Minibinder variants against a TIGR01244 family phosphatase

The target is a TIGR01244 family phosphatase from Hyphomicrobiales.

Target sequence: MDLKPLDDRVSVSGQVAPGEIGEIARRGFTTLICNRPDGEAPGQPRFEEIAEQAREAGMEAVFLPVTGATLGPAAARQFADAIGRSDGPVLAYCRTGTRSTALWTLSRLMEGDPKDRLRESTARAGYDMSGLLDNA

Starting binder: NMIIERRAEEMKVLFASTMKAMFNGSLTSKQKAEILDKAIKKMQAAFKYAEKNGGSKSILDQLLAMIVQSEAFAIVFKND

Here is the predicted structure of the unmutated complex.
């Protein structure tokens, strides 16, 4: 399980397996955000299966799926709202963590965070957000 | 400011055709990436011109929204 912190509240990852939910909860996460639509790949756990396990482990589960076509300001606002509602640390996931990181990056840009800080945070996490950061 | 307005309208057309091309099953991944990159560069140039030459907030916001959506698509397409 390879979780990548972006800031004090938000971490991202690739696809979460049902068997990993217990450990995610033990690490102190209180909200799990799924940014991956169901049915993208064979064997992909359905969101509802992940959500059931998350709830059994005491976490909130949020379904906020995006694709390249729908990842934009509206989705970034919904992403930020879910983080704001969380009682504690948030884990957001998609297939590779890229969409979740892009949503975080866009949400922070919309809040006026310094681009250099966002570039450093995302690069440290292993994600290249230069396309969003150099031109937004 | 007719140049700014005309370029903004051209970018709306370019954005729509670019998004349509991304779902064209006859295009290769390489072709889609090239189309997307070229469109982003054109939209960025239109934004920089409008910004430098006193484009309205409305026009700048429209251009920026198309750029942001295109960059988000590119990040997902290239890395996911």
């Amino acid at each position: 399980m390879d979780l990548k912190p972006l800031d004090d509240r938000v971490s991202v990852s690739g696809q979460v397996a049902p068997g990993e939910i217990g450990e995610i909860a033990r690490r102190g996460f209180t909200t799990l955000i799924c940014n991956r639509p169901d049915g993208e790949a064979p064997g992909q756990p359905r969101f509802e299966e992940i959500a059931e396990q998350a709830r059994e482990a005491g976490m909130e589960a949020v379904f906020l799926p995006v694709t390249g076509a729908t990842l934009g300001p509206a989705a970034a606002r919904q992403f930020a709202d879910a983080i704001g509602r969380s009682d504690g640390p948030v884990l957001a996931y998609c297939r590779t963590g890229t969409r979740s990181t892009a949503l975080w990056t866009l949400s922070r840009l919309m809040e006026g965070d310094p681009k250099d800080r966002l570039r450093e945070s995302t690069a440290r996490a292993g994600y290249d957000m230069s396309g969003l950061l150099d031109n937004a | 400011n007719m140049i700014i307005e005309r370029r903004a309208e051209e970018m709306k057309v370019l954005f729509a055709s670019t998004m349509k091309a991304m779902f064209n099953g006859s295009l290769t991944s390489k072709q889609k990436a090239e189309i997307l990159d070229k469109a982003i560069k054109k939209m960025q140039a239109a934004f920089k011109y409008a910004e430098k030459n006193g484009g309205s907030k409305s026009i700048l916001d429209q251009l920026l929204a198309m750029i942001v959506q295109s960059e988000a698509f590119a990040i997902v397409f290239k890395n996911d």

All structures, and the effect of every mutation, are computed predictions rather than measurements.

Round 1. For the variant with M to L at binder position 22, we'd expect weaker binding than the starting design's. M22, in helix 1, has no stable contact with the target, and the variant cannot be placed reliably, so the contacts don't explain the drop. The starting design remains the incumbent.

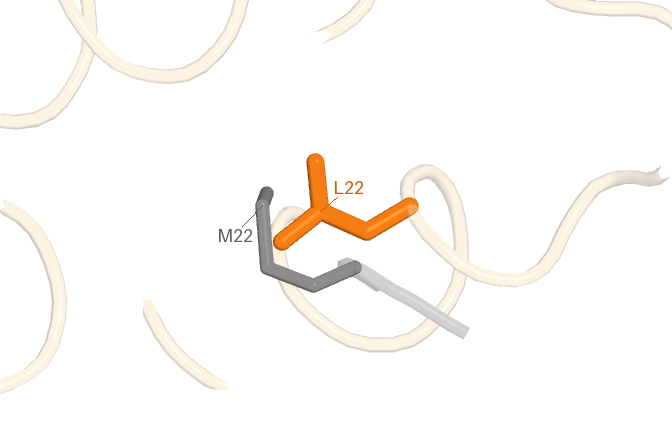
M to L at position 22, with the old side chain gray and the new one orange; target residues, blue in close-ups, are too distant to appear. Only one of the repeated predictions is pictured each time, with dashes for its possible hydrogen bonds; the description keeps to bonds found in a majority of the models.

Round 2. With Q to Y at position 69, predicted binding suffers. Q69, in helix 3, hydrogen-bonds to the backbone of target G68, A69 and L71, whereas the tyrosine variant has no convincing placement. In this design, a rigid ring probably cannot stand in for the flexible amide that holds that target loop. Q69 stays.

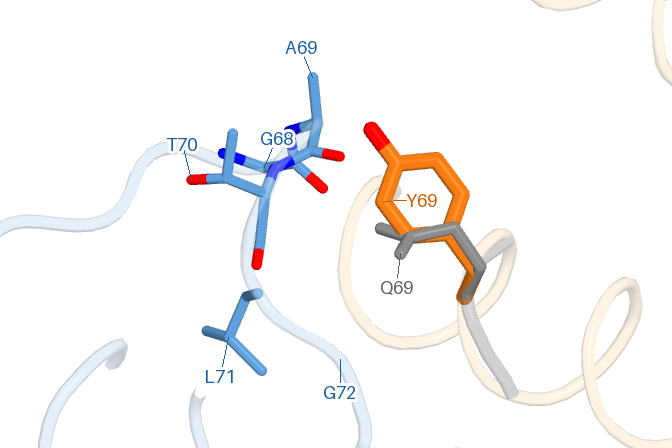
Q to Y at position 69, overlaid on the earlier design's pose, with target G68 through G72.

Round 3. By the model's reckoning, F to Q at position 73 gives a far stronger binder than the incumbent. F73, in helix 3, rests against target G68 and A69; glutamine hydrogen-bonds to their backbone and touches G68 and L71. Small residues leave a loop's backbone accessible, which likely suits an amide better than a phenyl ring. Binder M22, F23 and Q69 gain contacts with target A69, T70 and G72, respectively, while Q69 loses its bond to target A69 and binder A72 leaves target L71. This variant becomes the incumbent.

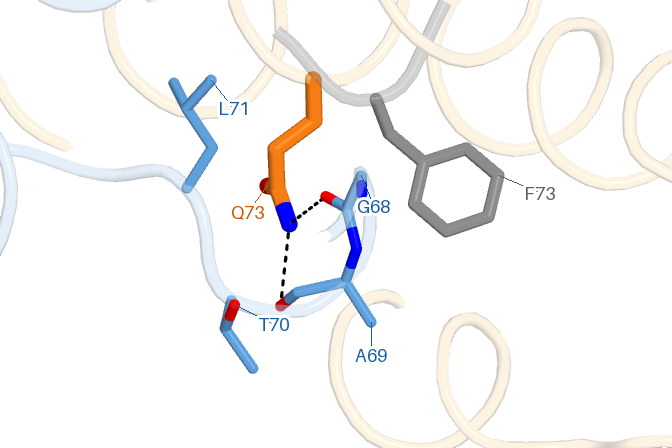
F to Q at position 73, beside target G68, A69, T70 and L71.

Round 4. For F to L at position 77, we'd expect binding far weaker than the incumbent's. F77, in helix 3, lies against target G68 and A69, but leucine makes no lasting contact. Both are hydrophobic, so the ring's reach and flat face seem to matter. F77 is kept.

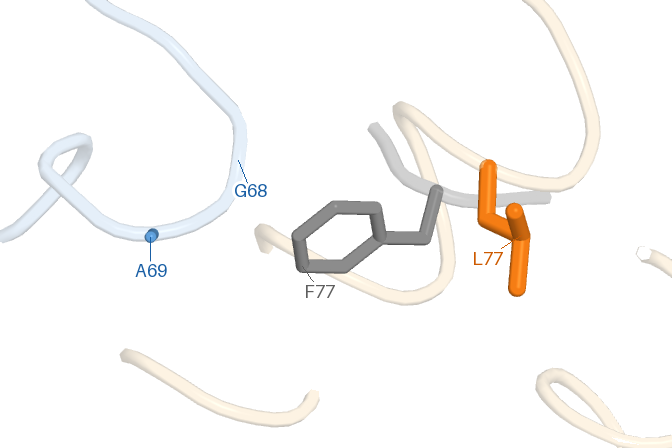
F to L at position 77, with target G68 and A69.

Round 5. With V to R at position 76, predicted binding suffers badly. V76, in helix 3, sits against target G68 and R99, and the arginine variant finds no dependable position on the target. A long, positive side chain may crowd the site and repel R99. The incumbent stands.

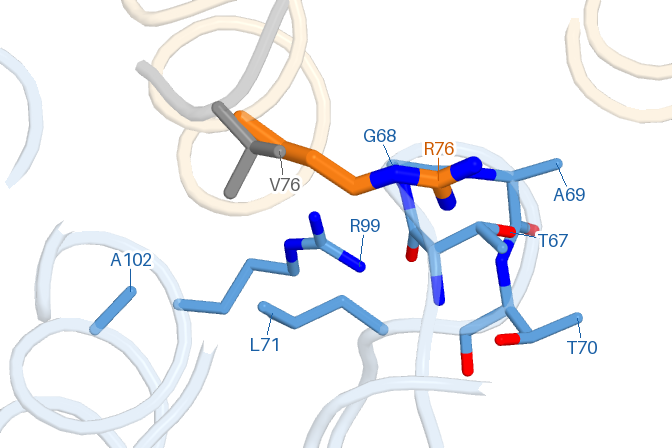
V to R at position 76, overlaid on the earlier design's pose, with target residues including G68 and R99.

Round 6. By the model's reckoning, V to K at position 13 plus T to S at position 28 gives about as good a binder as the incumbent. Position 13, in helix 1, and position 28, in a loop, have no persistent target contact before or after, which may explain the tolerance. Neither mutation is kept.

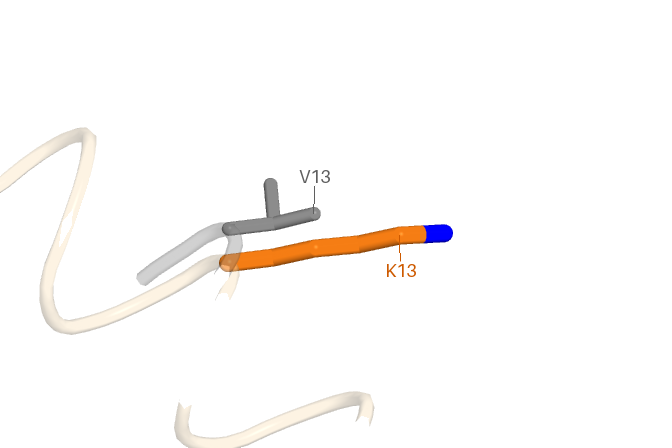
V to K at position 13, with no target residue near enough to draw.

Round 7. For V to I at position 68, we'd expect binding on par with the incumbent's. V68, in helix 3, touches target L132, and isoleucine reaches L106 as well. These leucines seem to accommodate the extra carbon without rewarding it. V68 stays.

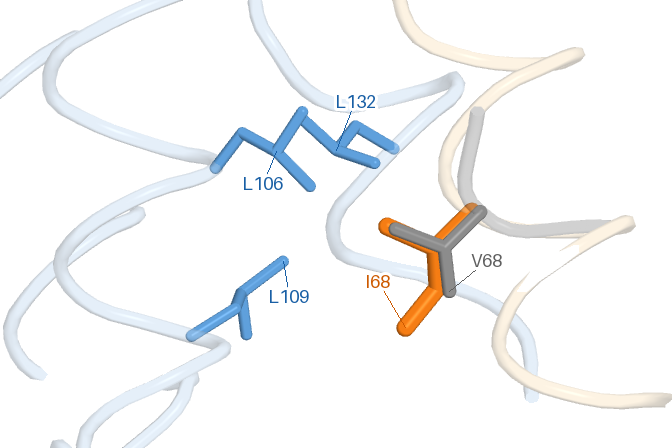
V to I at position 68, near target L106, L109 and L132.

Round 8. With F to V at position 77, modelled binding falls sharply. Valine still meets target G68 but loses A69, and a new hydrogen bond from binder Q73 to the backbone of target L71 does not compensate. As in round 4, a smaller aliphatic side chain appears to cover too little of the loop. The incumbent is unchanged.

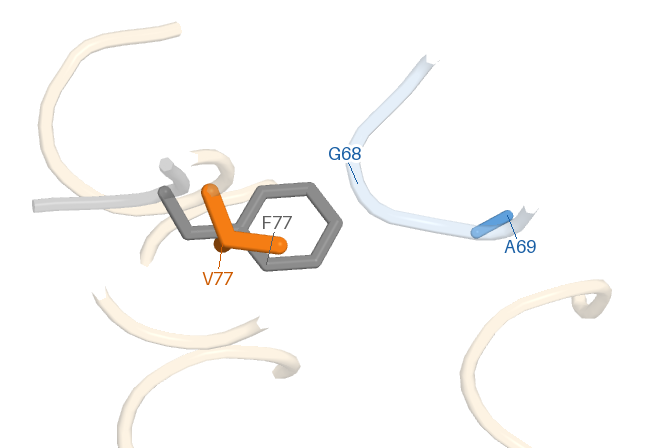
F to V at position 77, next to target G68 and A69.

Round 9. By the model's reckoning, L to R at position 64 together with Q to Y at position 69 makes a stronger binder than the incumbent. In helix 3, L64 has no regular partner, whereas R64 reaches target A136. Y69 keeps glutamine's contacts with target G72 and P73 and adds L106. Binder I67 and V68 gain target N135, and binder A72 trades L132 for L106; binder Q73 and I75 lose their packing against L71 and G131, respectively. Unlike in round 2, Q73 now bonds to the target loop, which may free position 69 to lay a ring on proline and leucine. R64 is never tested alone, though, so neither mutation can take the credit. Both pass into the new incumbent.

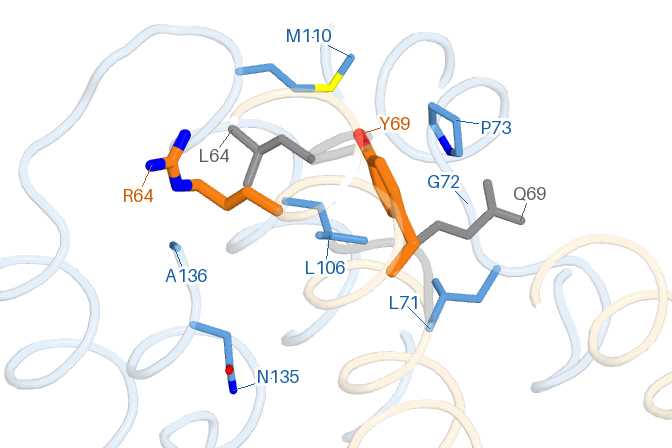
Q to Y at position 69 and L to R at position 64, with target residues including G72, P73, L106 and A136.

Round 10. For M to L at position 22 with N to H at position 79, we'd expect binding much like the incumbent's. Leucine preserves methionine's contact with target A69. Histidine, in helix 3, only grazes target R95, T96 and T98, as asparagine does, and binder A72 regains target L132. Neither mutation is carried forward.

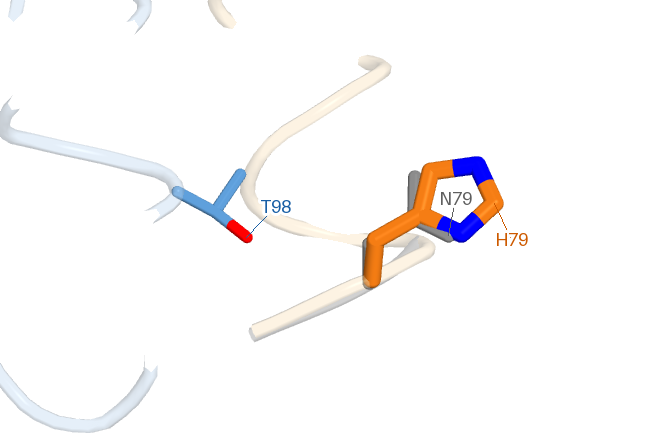
N to H at position 79, beside target T98.

Round 11. With F to L at position 23, predicted binding is essentially unaffected. F23, in helix 1, covers target A69 and T70, while leucine just brushes A69. This ring apparently contributes much less than F77, though both meet the same loop. The incumbent keeps F23.

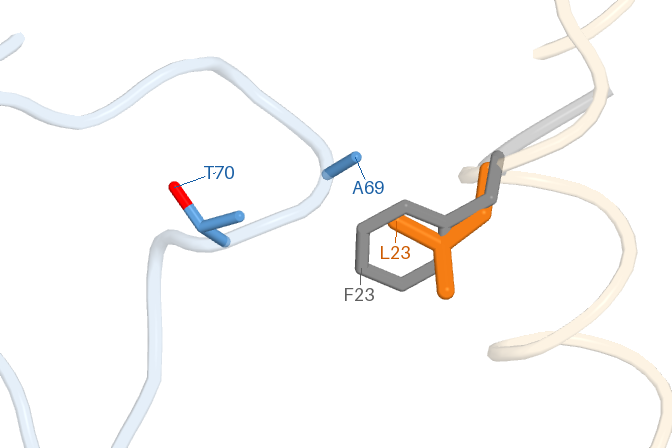
F to L at position 23, with target A69 and T70.

Round 12. By the model's reckoning, A to W at position 72 plus V to Q at position 76 makes a far weaker binder. In the incumbent's helix 3, A72 meets target L106, and V76 meets G68 and R99; the variant's placement is too uncertain to read contacts from. Larger side chains may hold the helix off the target, but either mutation could be responsible. Both are dropped.

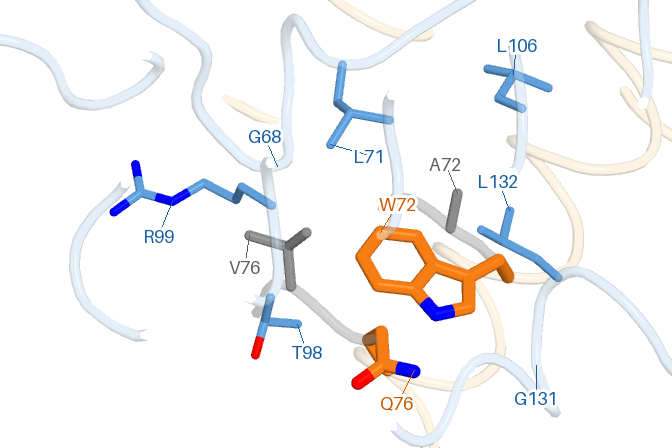
A to W at position 72 and V to Q at position 76, with target residues including G68, R99, L106 and L132.

Round 13. For V to S at position 76 with F to H at position 77, we'd expect much weaker binding than the incumbent's. Serine only skims target T67, G68, L71 and R99, giving up valine's closer fit, and histidine keeps G68 but loses A69. Binder I75 also leaves target L132, although binder A72, Q73 and D80 gain contacts. Lost nonpolar packing is a plausible cause, with each mutation's share unknown. The incumbent holds.

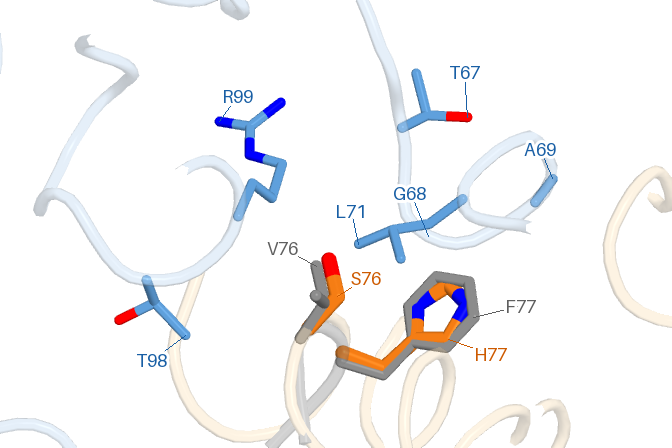
V to S at position 76 and F to H at position 77, with target residues including G68, A69 and R99.

Round 14. With M to L at position 22 alone, predicted binding is about the same. Either side chain touches target A69, and binder A72 and Q73 pick up target L132 and L71, respectively. The contrast with round 1 suggests that this mutation's effect depends on the rest of the interface. M22 stays.

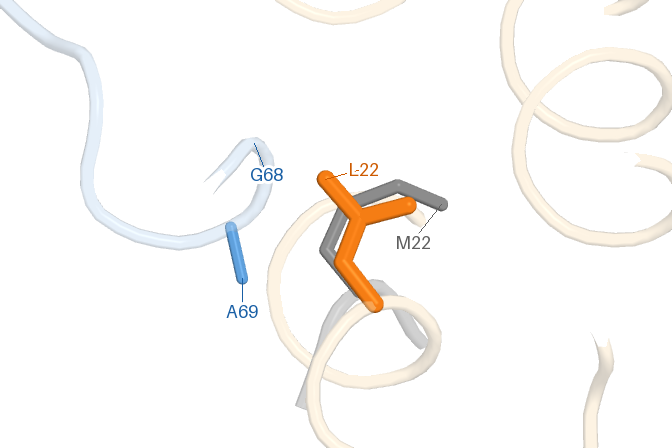
M to L at position 22, near target G68 and A69.

Round 15. By the model's reckoning, G to A at position 55 gives a binder comparable to the incumbent. This binder loop position has no consistent target contact in either form. Binder Q73 loses its hydrogen bond to the backbone of target L71, with no evident cost. G55 is retained.

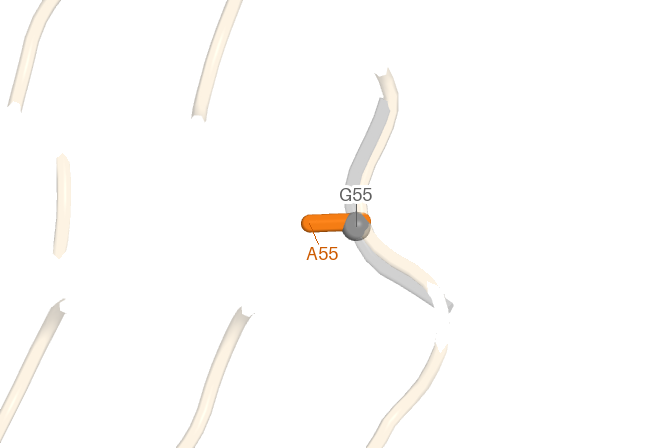
G to A at position 55, with no target residue in drawing range.

Round 16. For V to S at position 76 with D to M at position 80, we'd expect binding far weaker than the incumbent's. Serine still touches target R99 and swaps packing against G68 for a hydrogen bond to its backbone. D80, the binder's last residue, forms salt bridges with target R95 and R99, bonds to R95 through its own backbone and touches T98; methionine meets only T67. Binder N79 takes up contacts with R95 and T98, while binder Y69, Q73 and I75 lose contacts. Losing the charge pairing probably hurts, but S76 also appears in round 13 and may share the blame. Neither mutation is kept.

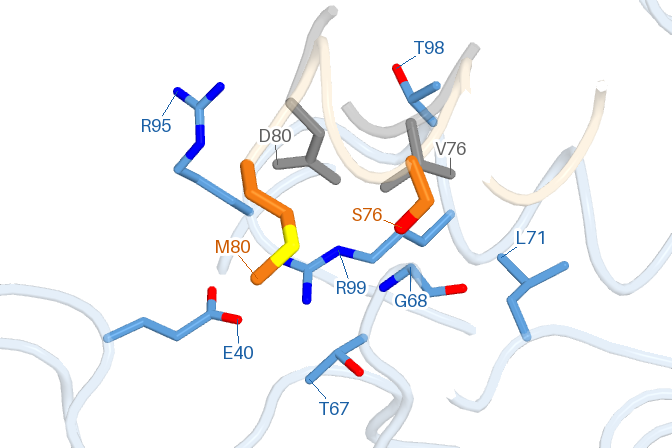
D to M at position 80 and V to S at position 76, with target residues including T67, G68, R95 and R99.

Round 17. With A to N at position 16, computed binding hardly changes. Neither residue at this helix 1 position engages the target consistently, which likely leaves room for a polar replacement. The incumbent remains.

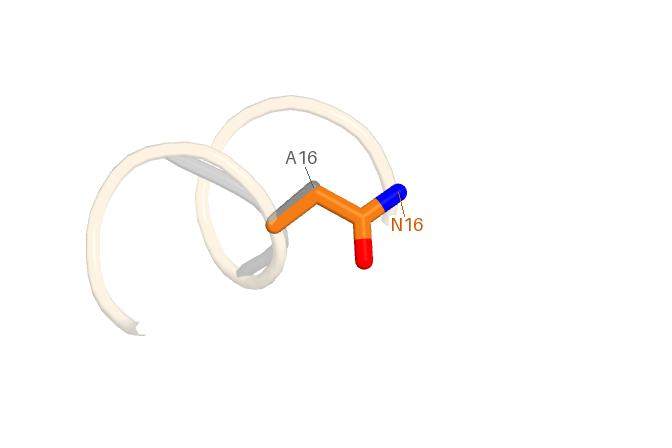
A to N at position 16, with no target residue close enough to show.

The best design is the incumbent from round 9, predicted to bind far more strongly than the start and modelled with a confident interface. It carries L to R at position 64, Q to Y at position 69 and F to Q at position 73.

Final binder: NMIIERRAEEMKVLFASTMKAMFNGSLTSKQKAEILDKAIKKMQAAFKYAEKNGGSKSILDQLRAMIVYSEAQAIVFKND

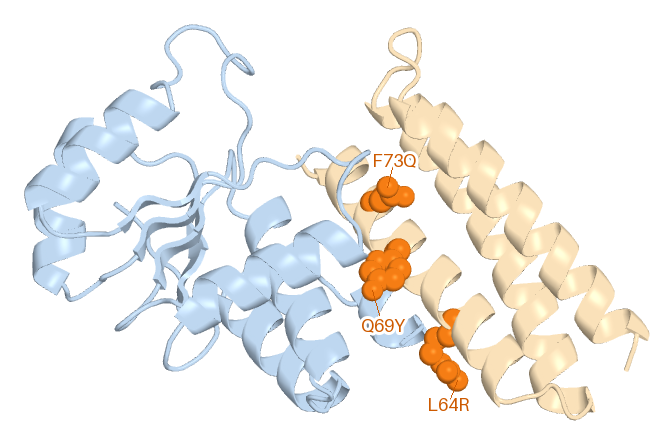
The final complex, with the target pale blue, the binder pale orange and the side chains that differ from the start as orange spheres.

The predictions favor an interface carried by the binder's helix 3 and its tail. Against the target loop at G68 and A69, they favor an amide at binder position 73 to hydrogen-bond with the backbone, and a phenyl ring at 77 to cover it. Compact, nonpolar valine suits position 76. A small residue at 72 and an acidic one at 80, facing target R95 and R99, also look preferable, though both inferences rest on paired mutations.

Binder Y69, against target P73 and L106, is favored in the company of R64 and Q73. Binder Q44 and E71 hydrogen-bond to target N135, and binder I75 lies against target M129 and L132, but these positions are untested. Changes tried in helix 1 and the connecting loops bring no predicted gain. The predictions argue against smaller aliphatic residues at 77, arginine at 76, and replacing Q69 with tyrosine in the starting design. They also disfavor every tested pair that puts a polar residue at 76.